# Side-chain swaps in a nanobody against a Thermococcus DUF2299 protein

## The starting design

The starting design was a 119-residue nanobody modelled against a mostly helical face of a DUF2299 domain-containing protein from Thermococcus. Every structure and binding effect here was computed rather than measured.

Target sequence: MAGTHETIEVIKGIIHILEQAKMPSGIHIENSRDVTVEGNILINCGIEVKNSEKVEVFANRVDDKTRGEVIELLYDLIALLKYQPRDRSKIKEVLSKIKQIAEPVYYALISVSTLKDIMGL

Starting nanobody: QVQLVESGGGLVQAGGSLRLSCGASGTYDILLSMGWYRQASGKQRELVASIIDEDVTRYADSVKGRFTISRDNAKNTVYLQMNSLKPEDTAVYYCKARFLGSDSFEDYWGQGTQVTVSS

Modelled complex:
């Protein structure tokens, strides 16, 4: 199974990044007026507003639950990759869930040849 | 019909040790992971530790260096070695097992075992 160990190490690296103790600001607004923040997906970070007026924030997604859910899916992915024989259908299902809720994480994952091949890319 | 049987809880002095075990019976072919969660009175249930195998484990920050999770795949059994126990470790400890079912992941929980750490 060429690349399985390397793939698992990539996944562990992503988990490490997501498990950082702090929730940094992803979008910071300060000393501003008439600002609209819309349609952003914020994973493990938030929107910070200081000394500002008429700031509209909608259709953004900031959710620590989403970070936790992605981490659980990444551990499931590791377990599926270690299982023999490999269940490609379940791996695809987990990757598709990750794409749905954390698209940047999905694209980092499919840069790895093993997962790219499983997805048929 | 998976059943999880927990054991090893009890009363212990601060600084002491306990070893929890949890055996899974009636198991499916694919046991993906096992772990321990705890719930102190008035608090939400939290992850303590989980294990896929000896190379892939996860620990809550509050227990790192003190607790060790291990798994005996031949027996579908998970262990939690709890050292240097503190009063704040007092909780009901729940075993969890995650299986790969035919169409979905299946999670099973034990009934819980009380751990009480006296000062």
């Amino acid at each position: 199974m060429a690349g399985t160990h390397e793939t698992i190490e990539v996944i562990k690296g992503i988990i490490h990044i997501l498990e950082q103790a702090k929730m940094p600001s992803g979008i910071h607004i300060e000393n501003s007026r008439d600002v609209t923040v819309e349609g952003n997906i914020l994973i493990n970070c938030g929107i910070e507003v200081k000394n500002s007026e008429k700031v509209e924030v909608f259709a953004n997604r900031v959710d620590d639950k989403t970070r936790g859910e992605v981490i659980e899916l990444l551990y499931d992915l590791i377990a599926l990759l270690k299982y023999q024989p490999r269940d490609r259908s379940k791996i695809k299902e987990v990757l598709s869930k990750i794409k749905q809720i954390a698209e940047p994480v999905y694209y980092a994952l499919i840069s790895v040849s093993t997962l790219k091949d499983i997805m048929g890319l | 019909q998976v059943q999880l049987v927990e054991s090893g809880g009890g009363l212990v002095q601060a600084g002491g040790s306990l070893r929890l075990s949890c055996g899974a019976s009636g198991t499916y072919d694919i046991l993906l992971s096992m772990g321990w969660y705890r719930q102190a009175s008035g608090k939400q249930r939290e992850l303590v530790a989980s294990i896929i195998d000896e190379d892939v484990t996860r620990y809550a920050d509050s227990v790192k260096g003190r607790f060790t999770i291990s798994r005996d795949n031949a027996k579908n059994t998970v262990y939690l070695q709890m050292n240097s126990l503190k009063p704040e470790d007092t909780a009901v400890y729940y075993c969890k097992a995650r299986f790969l079912g035919s169409d979905s992941f299946e999670d099973y929980w034990g009934q819980g075992t009380q751990v009480t750490v006296s000062s």

Numbering ran sequentially along each chain, without an antibody scheme. In CDR1, the binder's Ile30 and Leu32 rested on target Tyr83 and Ala79, respectively. In CDR2, Ile52 and Val56 covered target Tyr75 and Ile78, with Ile52 also reaching Ala79. Binder Asp53 formed a salt bridge with target Lys82, Asp55 a backbone hydrogen bond with Lys12, and Arg58 salt bridges with Glu19 and Glu72.

In CDR3, Arg98 paired with target Asp76, Leu100 lay against Leu80 and Lys90, and Phe105 against Asp76 and Val94. Binder Asp103 made a backbone hydrogen bond to target Lys90.

Each mutant was built on and compared with the best design so far, called the template. Every swap was in the binder.

## Isoleucine 52 to tryptophan, aspartate 103 to glutamate

Isoleucine 52 to tryptophan with aspartate 103 to glutamate — predicted call: worse. Trp52 gained target Glu72 and a hydrogen bond to Asp76 but left Ile78, while Glu103 only grazed Lys90 and Glu93. Despite gains elsewhere, neighbouring CDR2 residues lost contacts with target Lys12, Ile78 and Lys82. The bulky ring may have displaced that loop, though neither swap was tested alone.

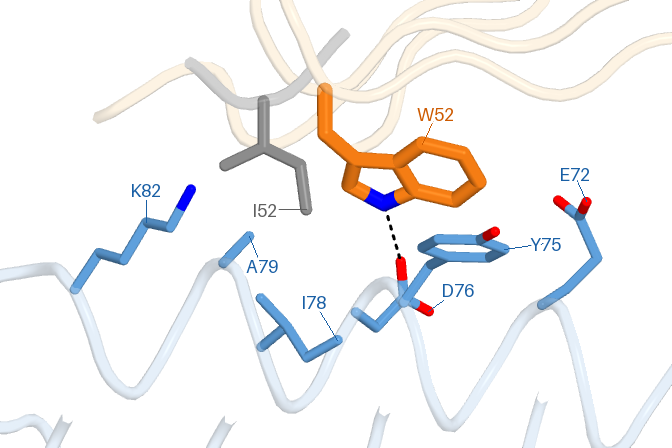
Isoleucine 52 to tryptophan, with the old side chain gray, the new one orange, and target Glu72, Tyr75, Asp76, Ile78, Ala79 and Lys82 blue. Here and below, any dashes link polar atoms that lie close in one sampled model; some don't hold up in repeat predictions, and the text doesn't count them.

## Leucine 32 to valine, arginine 98 to histidine

In the mutant with valine 32 and histidine 98, the modelled bond with the target was weaker than in the template. Val32 still touched target Ala79, but His98 offered Asp76 only a hydrogen bond where arginine had supplied packing and a salt bridge. Histidine is shorter and mostly neutral, so lost charge pairing was a plausible cause, although the valine could have contributed.

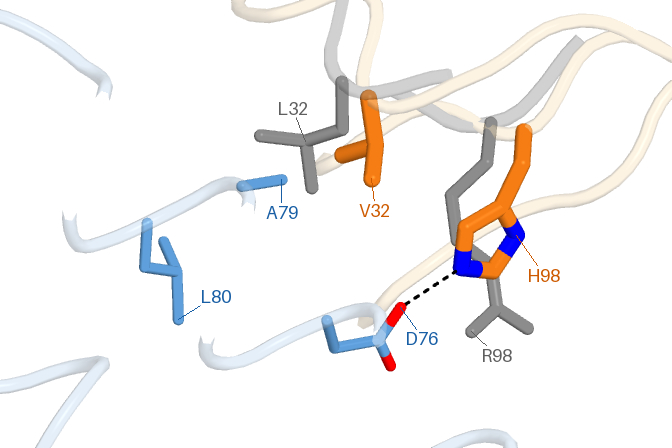
Leucine 32 to valine and arginine 98 to histidine, with target Asp76, Ala79 and Leu80.

## Valine 56 to tyrosine

After the swap of valine 56 to tyrosine, the binder was predicted to bind far more loosely. No reliable binding arrangement emerged. Valine had fitted against target Tyr75 and Ile78, where a large aromatic ring probably lacked room.

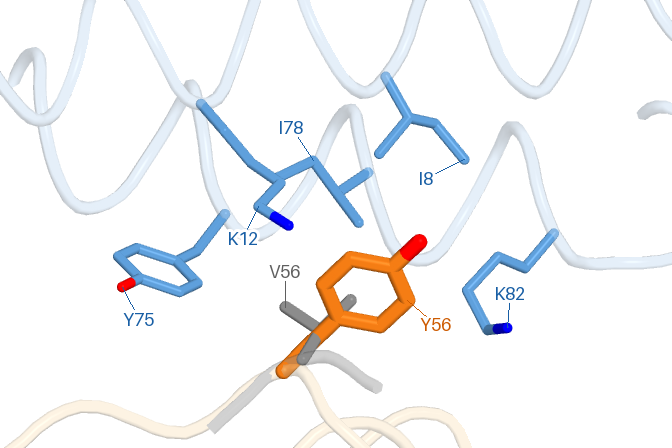
Valine 56 to tyrosine, with target Ile8, Lys12, Tyr75, Ile78 and Lys82.

## Serine 102 to asparagine

The serine 102 to asparagine mutant was predicted to bind the target about the same. Neither small polar side chain made lasting contact from this CDR3 position, and the template stayed.

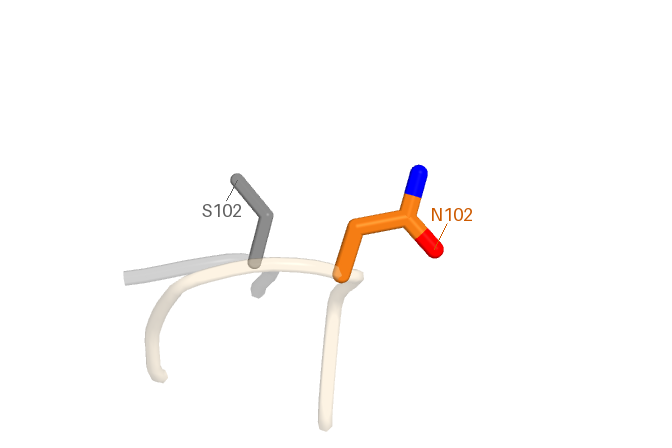
Serine 102 to asparagine, with no target residue close enough to draw.

## Aspartate 53 to glutamine, valine 56 to aspartate

The computed complex with glutamine 53 and aspartate 56 held less tightly than the template's. Gln53 still leaned on target Lys82 but lost the salt bridge. Asp56 traded packing on target Tyr75 and Ile78 for salt bridges with Lys12 and Lys82, and binder Asp55 switched from Lys12 to Lys82. The new charge pairs apparently did not repay the combined losses.

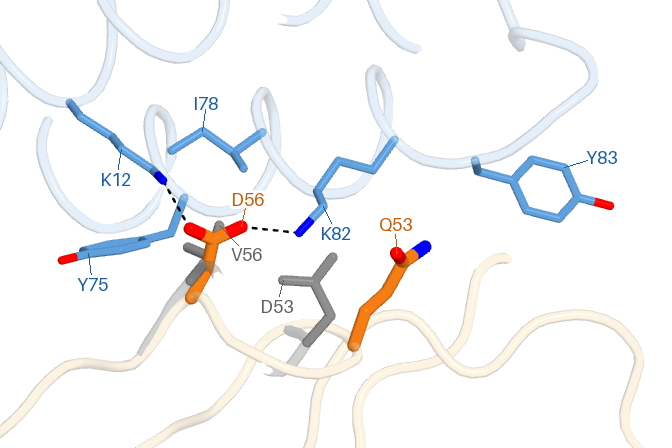
Valine 56 to aspartate and aspartate 53 to glutamine, with target Lys12, Tyr75, Ile78, Lys82 and Tyr83.

## Isoleucine 52 to leucine, arginine 98 to tyrosine

With leucine 52 and tyrosine 98, predicted recognition of the target was much poorer. The mutant could not be placed with confidence. Tyrosine removed the charge facing target Asp76, and leucine changed the branching over Tyr75, Ile78 and Ala79. Either could have been responsible.

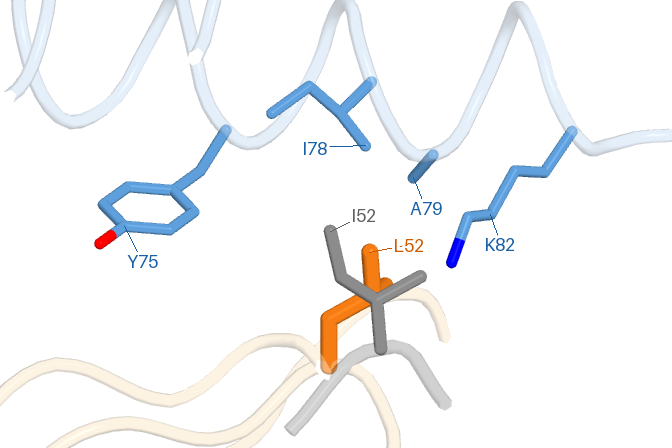
Isoleucine 52 to leucine, with target Tyr75, Ile78, Ala79 and Lys82.

## Leucine 100 to tryptophan

Leucine 100 to tryptophan — predicted call: better. Trp100 kept leucine's contacts with target Leu80 and Lys90 and extended to Glu93 and Val94. Binder Ile30 also gained target Lys90, Leu32 gained Leu80, and Phe105 gained Leu73. The broad ring seemed to fill spare space among hydrophobic groups and the carbon stems of charged side chains. This mutant became the template.

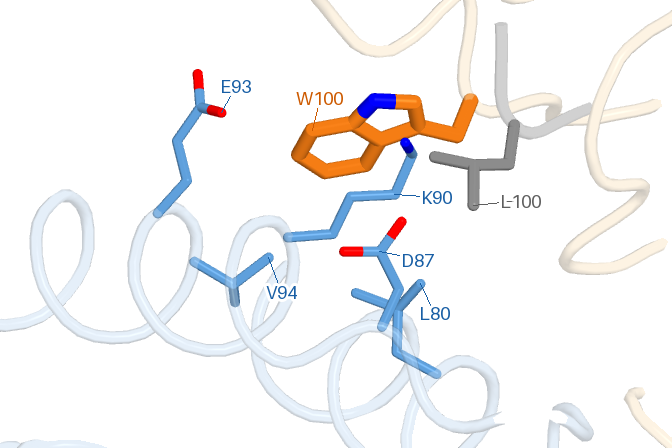
Leucine 100 to tryptophan, with target Leu80, Asp87, Lys90, Glu93 and Val94.

## Isoleucine 52 to valine

In the isoleucine 52 to valine mutant, the modelled bond was about as strong as in the template. The shorter side chain kept target Ala79 but let go of Tyr75 and Ile78, suggesting that those contacts were dispensable at this position. The template kept isoleucine.

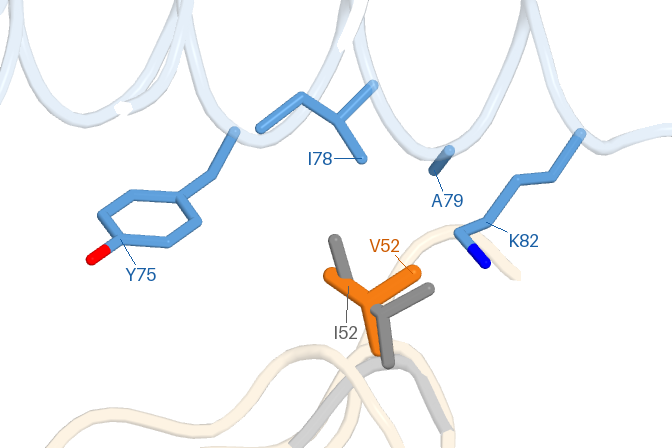
Isoleucine 52 to valine, with target Tyr75, Ile78, Ala79 and Lys82.

## Isoleucine 52 to proline

After isoleucine 52 was swapped to proline, binding was expected to be far looser. No dependable complex formed in the model. Since valine was tolerated, lost reach toward target Tyr75 and Ile78 seemed an insufficient explanation. Proline restricts the backbone and lacks an amide hydrogen, so it may have distorted CDR2.

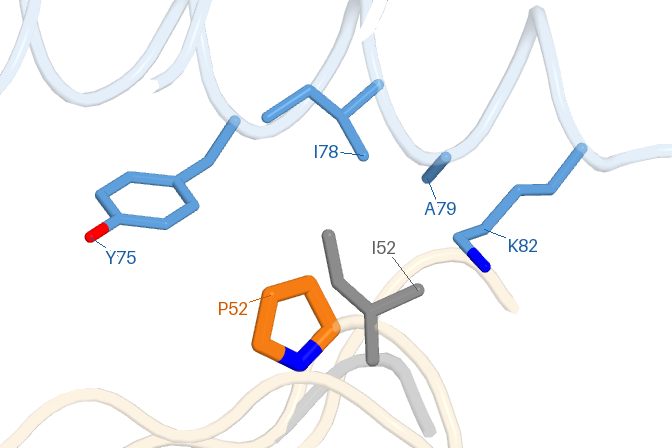
Isoleucine 52 to proline, laid onto the template's pose, with target Tyr75, Ile78, Ala79 and Lys82.

## Leucine 32 to isoleucine

The leucine 32 to isoleucine mutant was predicted to bind much worse. Ile32 retained target Ala79 but lost Leu80. Binder Ile30, Trp100 and Phe105 also lost target Lys90, Glu93 and Leu73, respectively. Isoleucine branches nearer the backbone than leucine, which may have unsettled the packing shared by CDR1 and CDR3. The earlier valine, branched likewise, fitted this reading.

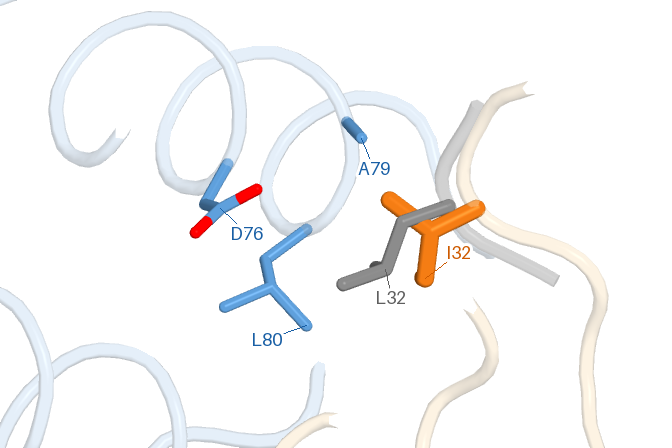
Leucine 32 to isoleucine, with target Asp76, Ala79 and Leu80.

## Aspartate 103 to tyrosine

The computed complex of the aspartate 103 to tyrosine mutant held about as tightly as the template's. On this template Asp103 only brushed target Glu93, and tyrosine did no more. The ring apparently found nothing to settle against, and aspartate stayed.

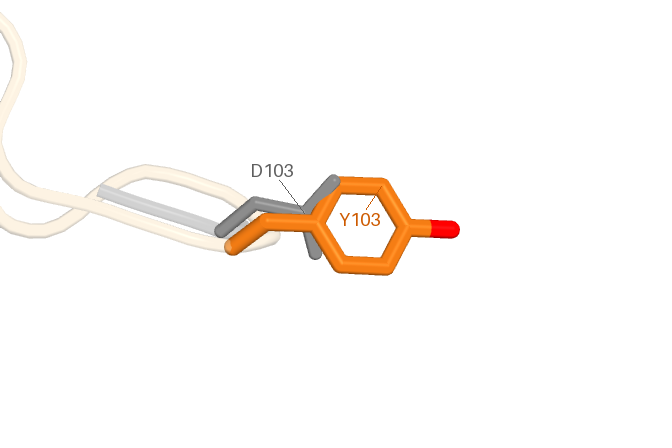
Aspartate 103 to tyrosine, with no target residue close enough to draw.

## Serine 104 to aspartate, aspartate 107 to asparagine

With aspartate 104 and asparagine 107, predicted recognition of the target was better. Neither original CDR3 residue had made a stable contact. Asp104 formed a salt bridge with target Lys97, despite lying near the like-charged Glu93, while Asn107 remained unengaged. The bridge was a plausible source of the gain, but the swaps were never separated. Both entered the template.

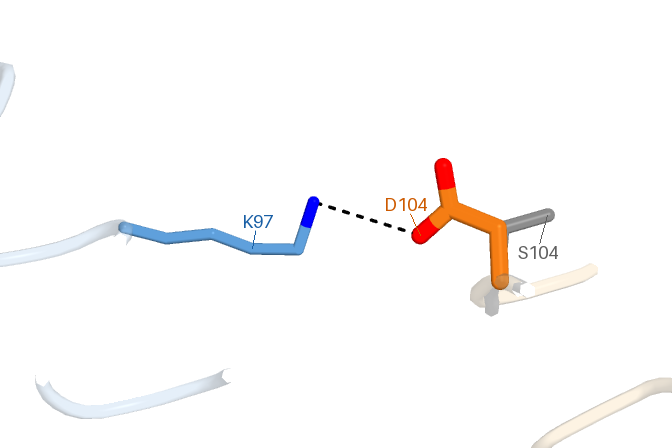
Serine 104 to aspartate, with target Lys97.

## Isoleucine 52 to valine, on the updated template

Isoleucine 52 to valine — predicted call: no real difference. Valine again held target Ala79 while giving up Tyr75 and Ile78. Its isoleucine-like branching may have been enough to support the loop. Ile52 was retained.

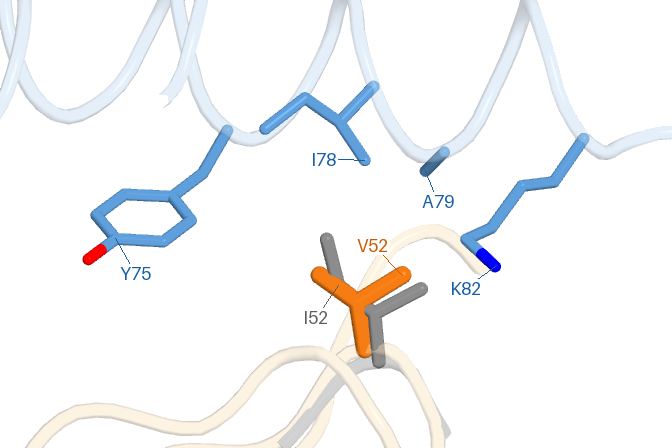
Isoleucine 52 to valine on the updated template, with target Tyr75, Ile78, Ala79 and Lys82.

## Phenylalanine 99 to valine

In the phenylalanine 99 to valine mutant, the modelled bond with the target was stronger than in the template. Neither residue consistently touched the target, so the contacts did not explain the gain. An effect on CDR3 shape, between Arg98 and Trp100, was one possibility. Val99 joined the template.

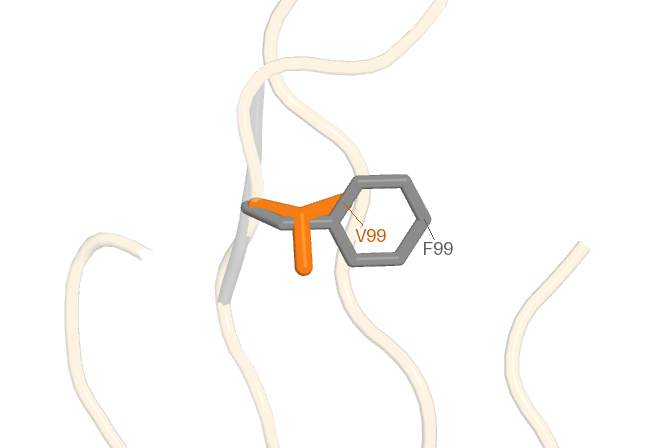
Phenylalanine 99 to valine, with no target residue close enough to draw.

## Aspartate 103 to serine

After the swap of aspartate 103 to serine, the binder was expected to bind as before. Serine, like aspartate, merely skimmed target Glu93. Together with the tyrosine result, this suggested that size and charge mattered little here. The template was unchanged.

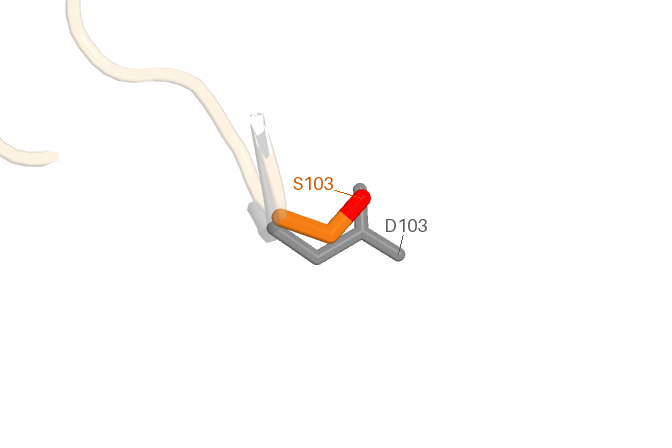
Aspartate 103 to serine, with no target residue close enough to draw.

## Leucine 31 to isoleucine

The leucine 31 to isoleucine mutant was predicted to bind worse. Neither side chain held a steady target contact, leaving the loss unexplained. Altered branching might have disturbed CDR1 between Ile30 and Leu32. Leucine stayed.

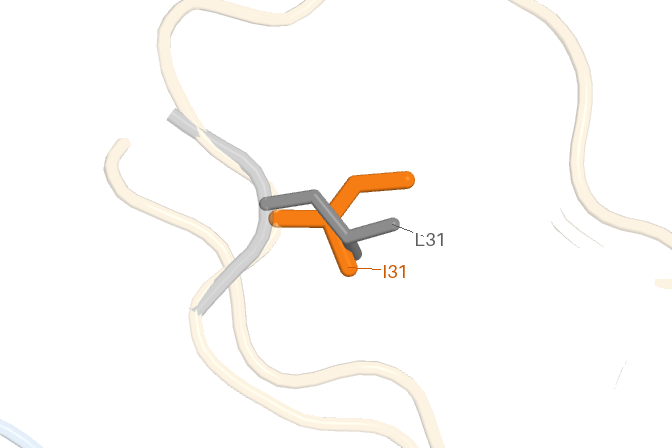
Leucine 31 to isoleucine, with no target residue close enough to draw.

## The best design

The best design carried Val99, Trp100, Asp104 and Asn107, all in CDR3. It was predicted to bind far better than the start, with a confidently modelled interface.

Final nanobody: QVQLVESGGGLVQAGGSLRLSCGASGTYDILLSMGWYRQASGKQRELVASIIDEDVTRYADSVKGRFTISRDNAKNTVYLQMNSLKPEDTAVYYCKARVWGSDDFENYWGQGTQVTVSS

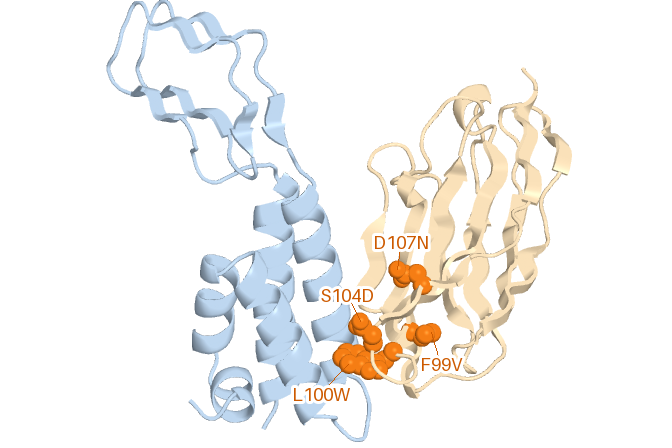
The whole final complex, with the target pale blue, the binder pale orange and side chains that differ from the start as orange spheres.

## What this target wants from a binder

The predictions favored closely fitted hydrophobic side chains: tryptophan at binder position 100 over target Leu80, Lys90, Glu93 and Val94, leucine at 32 on Ala79 and Leu80, isoleucine or valine at 52 on Ala79, and valine at 56 on Tyr75 and Ile78. Binder Ile30 and Phe105 extended this packing but were never varied.

Complementary charges accompanied it. Binder Arg98 and Lys96 met target Glu72, Arg98 also held Asp76, and Arg58 met Glu19. Binder Asp29, Asp53 and Asp104 paired with target Lys90, Lys82 and Lys97, respectively. None of these bridges was tested in isolation.

The predictions disfavored proline at binder position 52, tyrosine at 56, and isoleucine at 31 or 32. Less certainly, because the swaps were paired, they disfavored tryptophan or leucine at 52, aspartate at 56, and removing the charge at 53 or 98. Positions 102 and 103 tolerated the single swaps tried, whereas the results for Leu31 and Val99 suggested that loop residues can matter without steadily touching the target.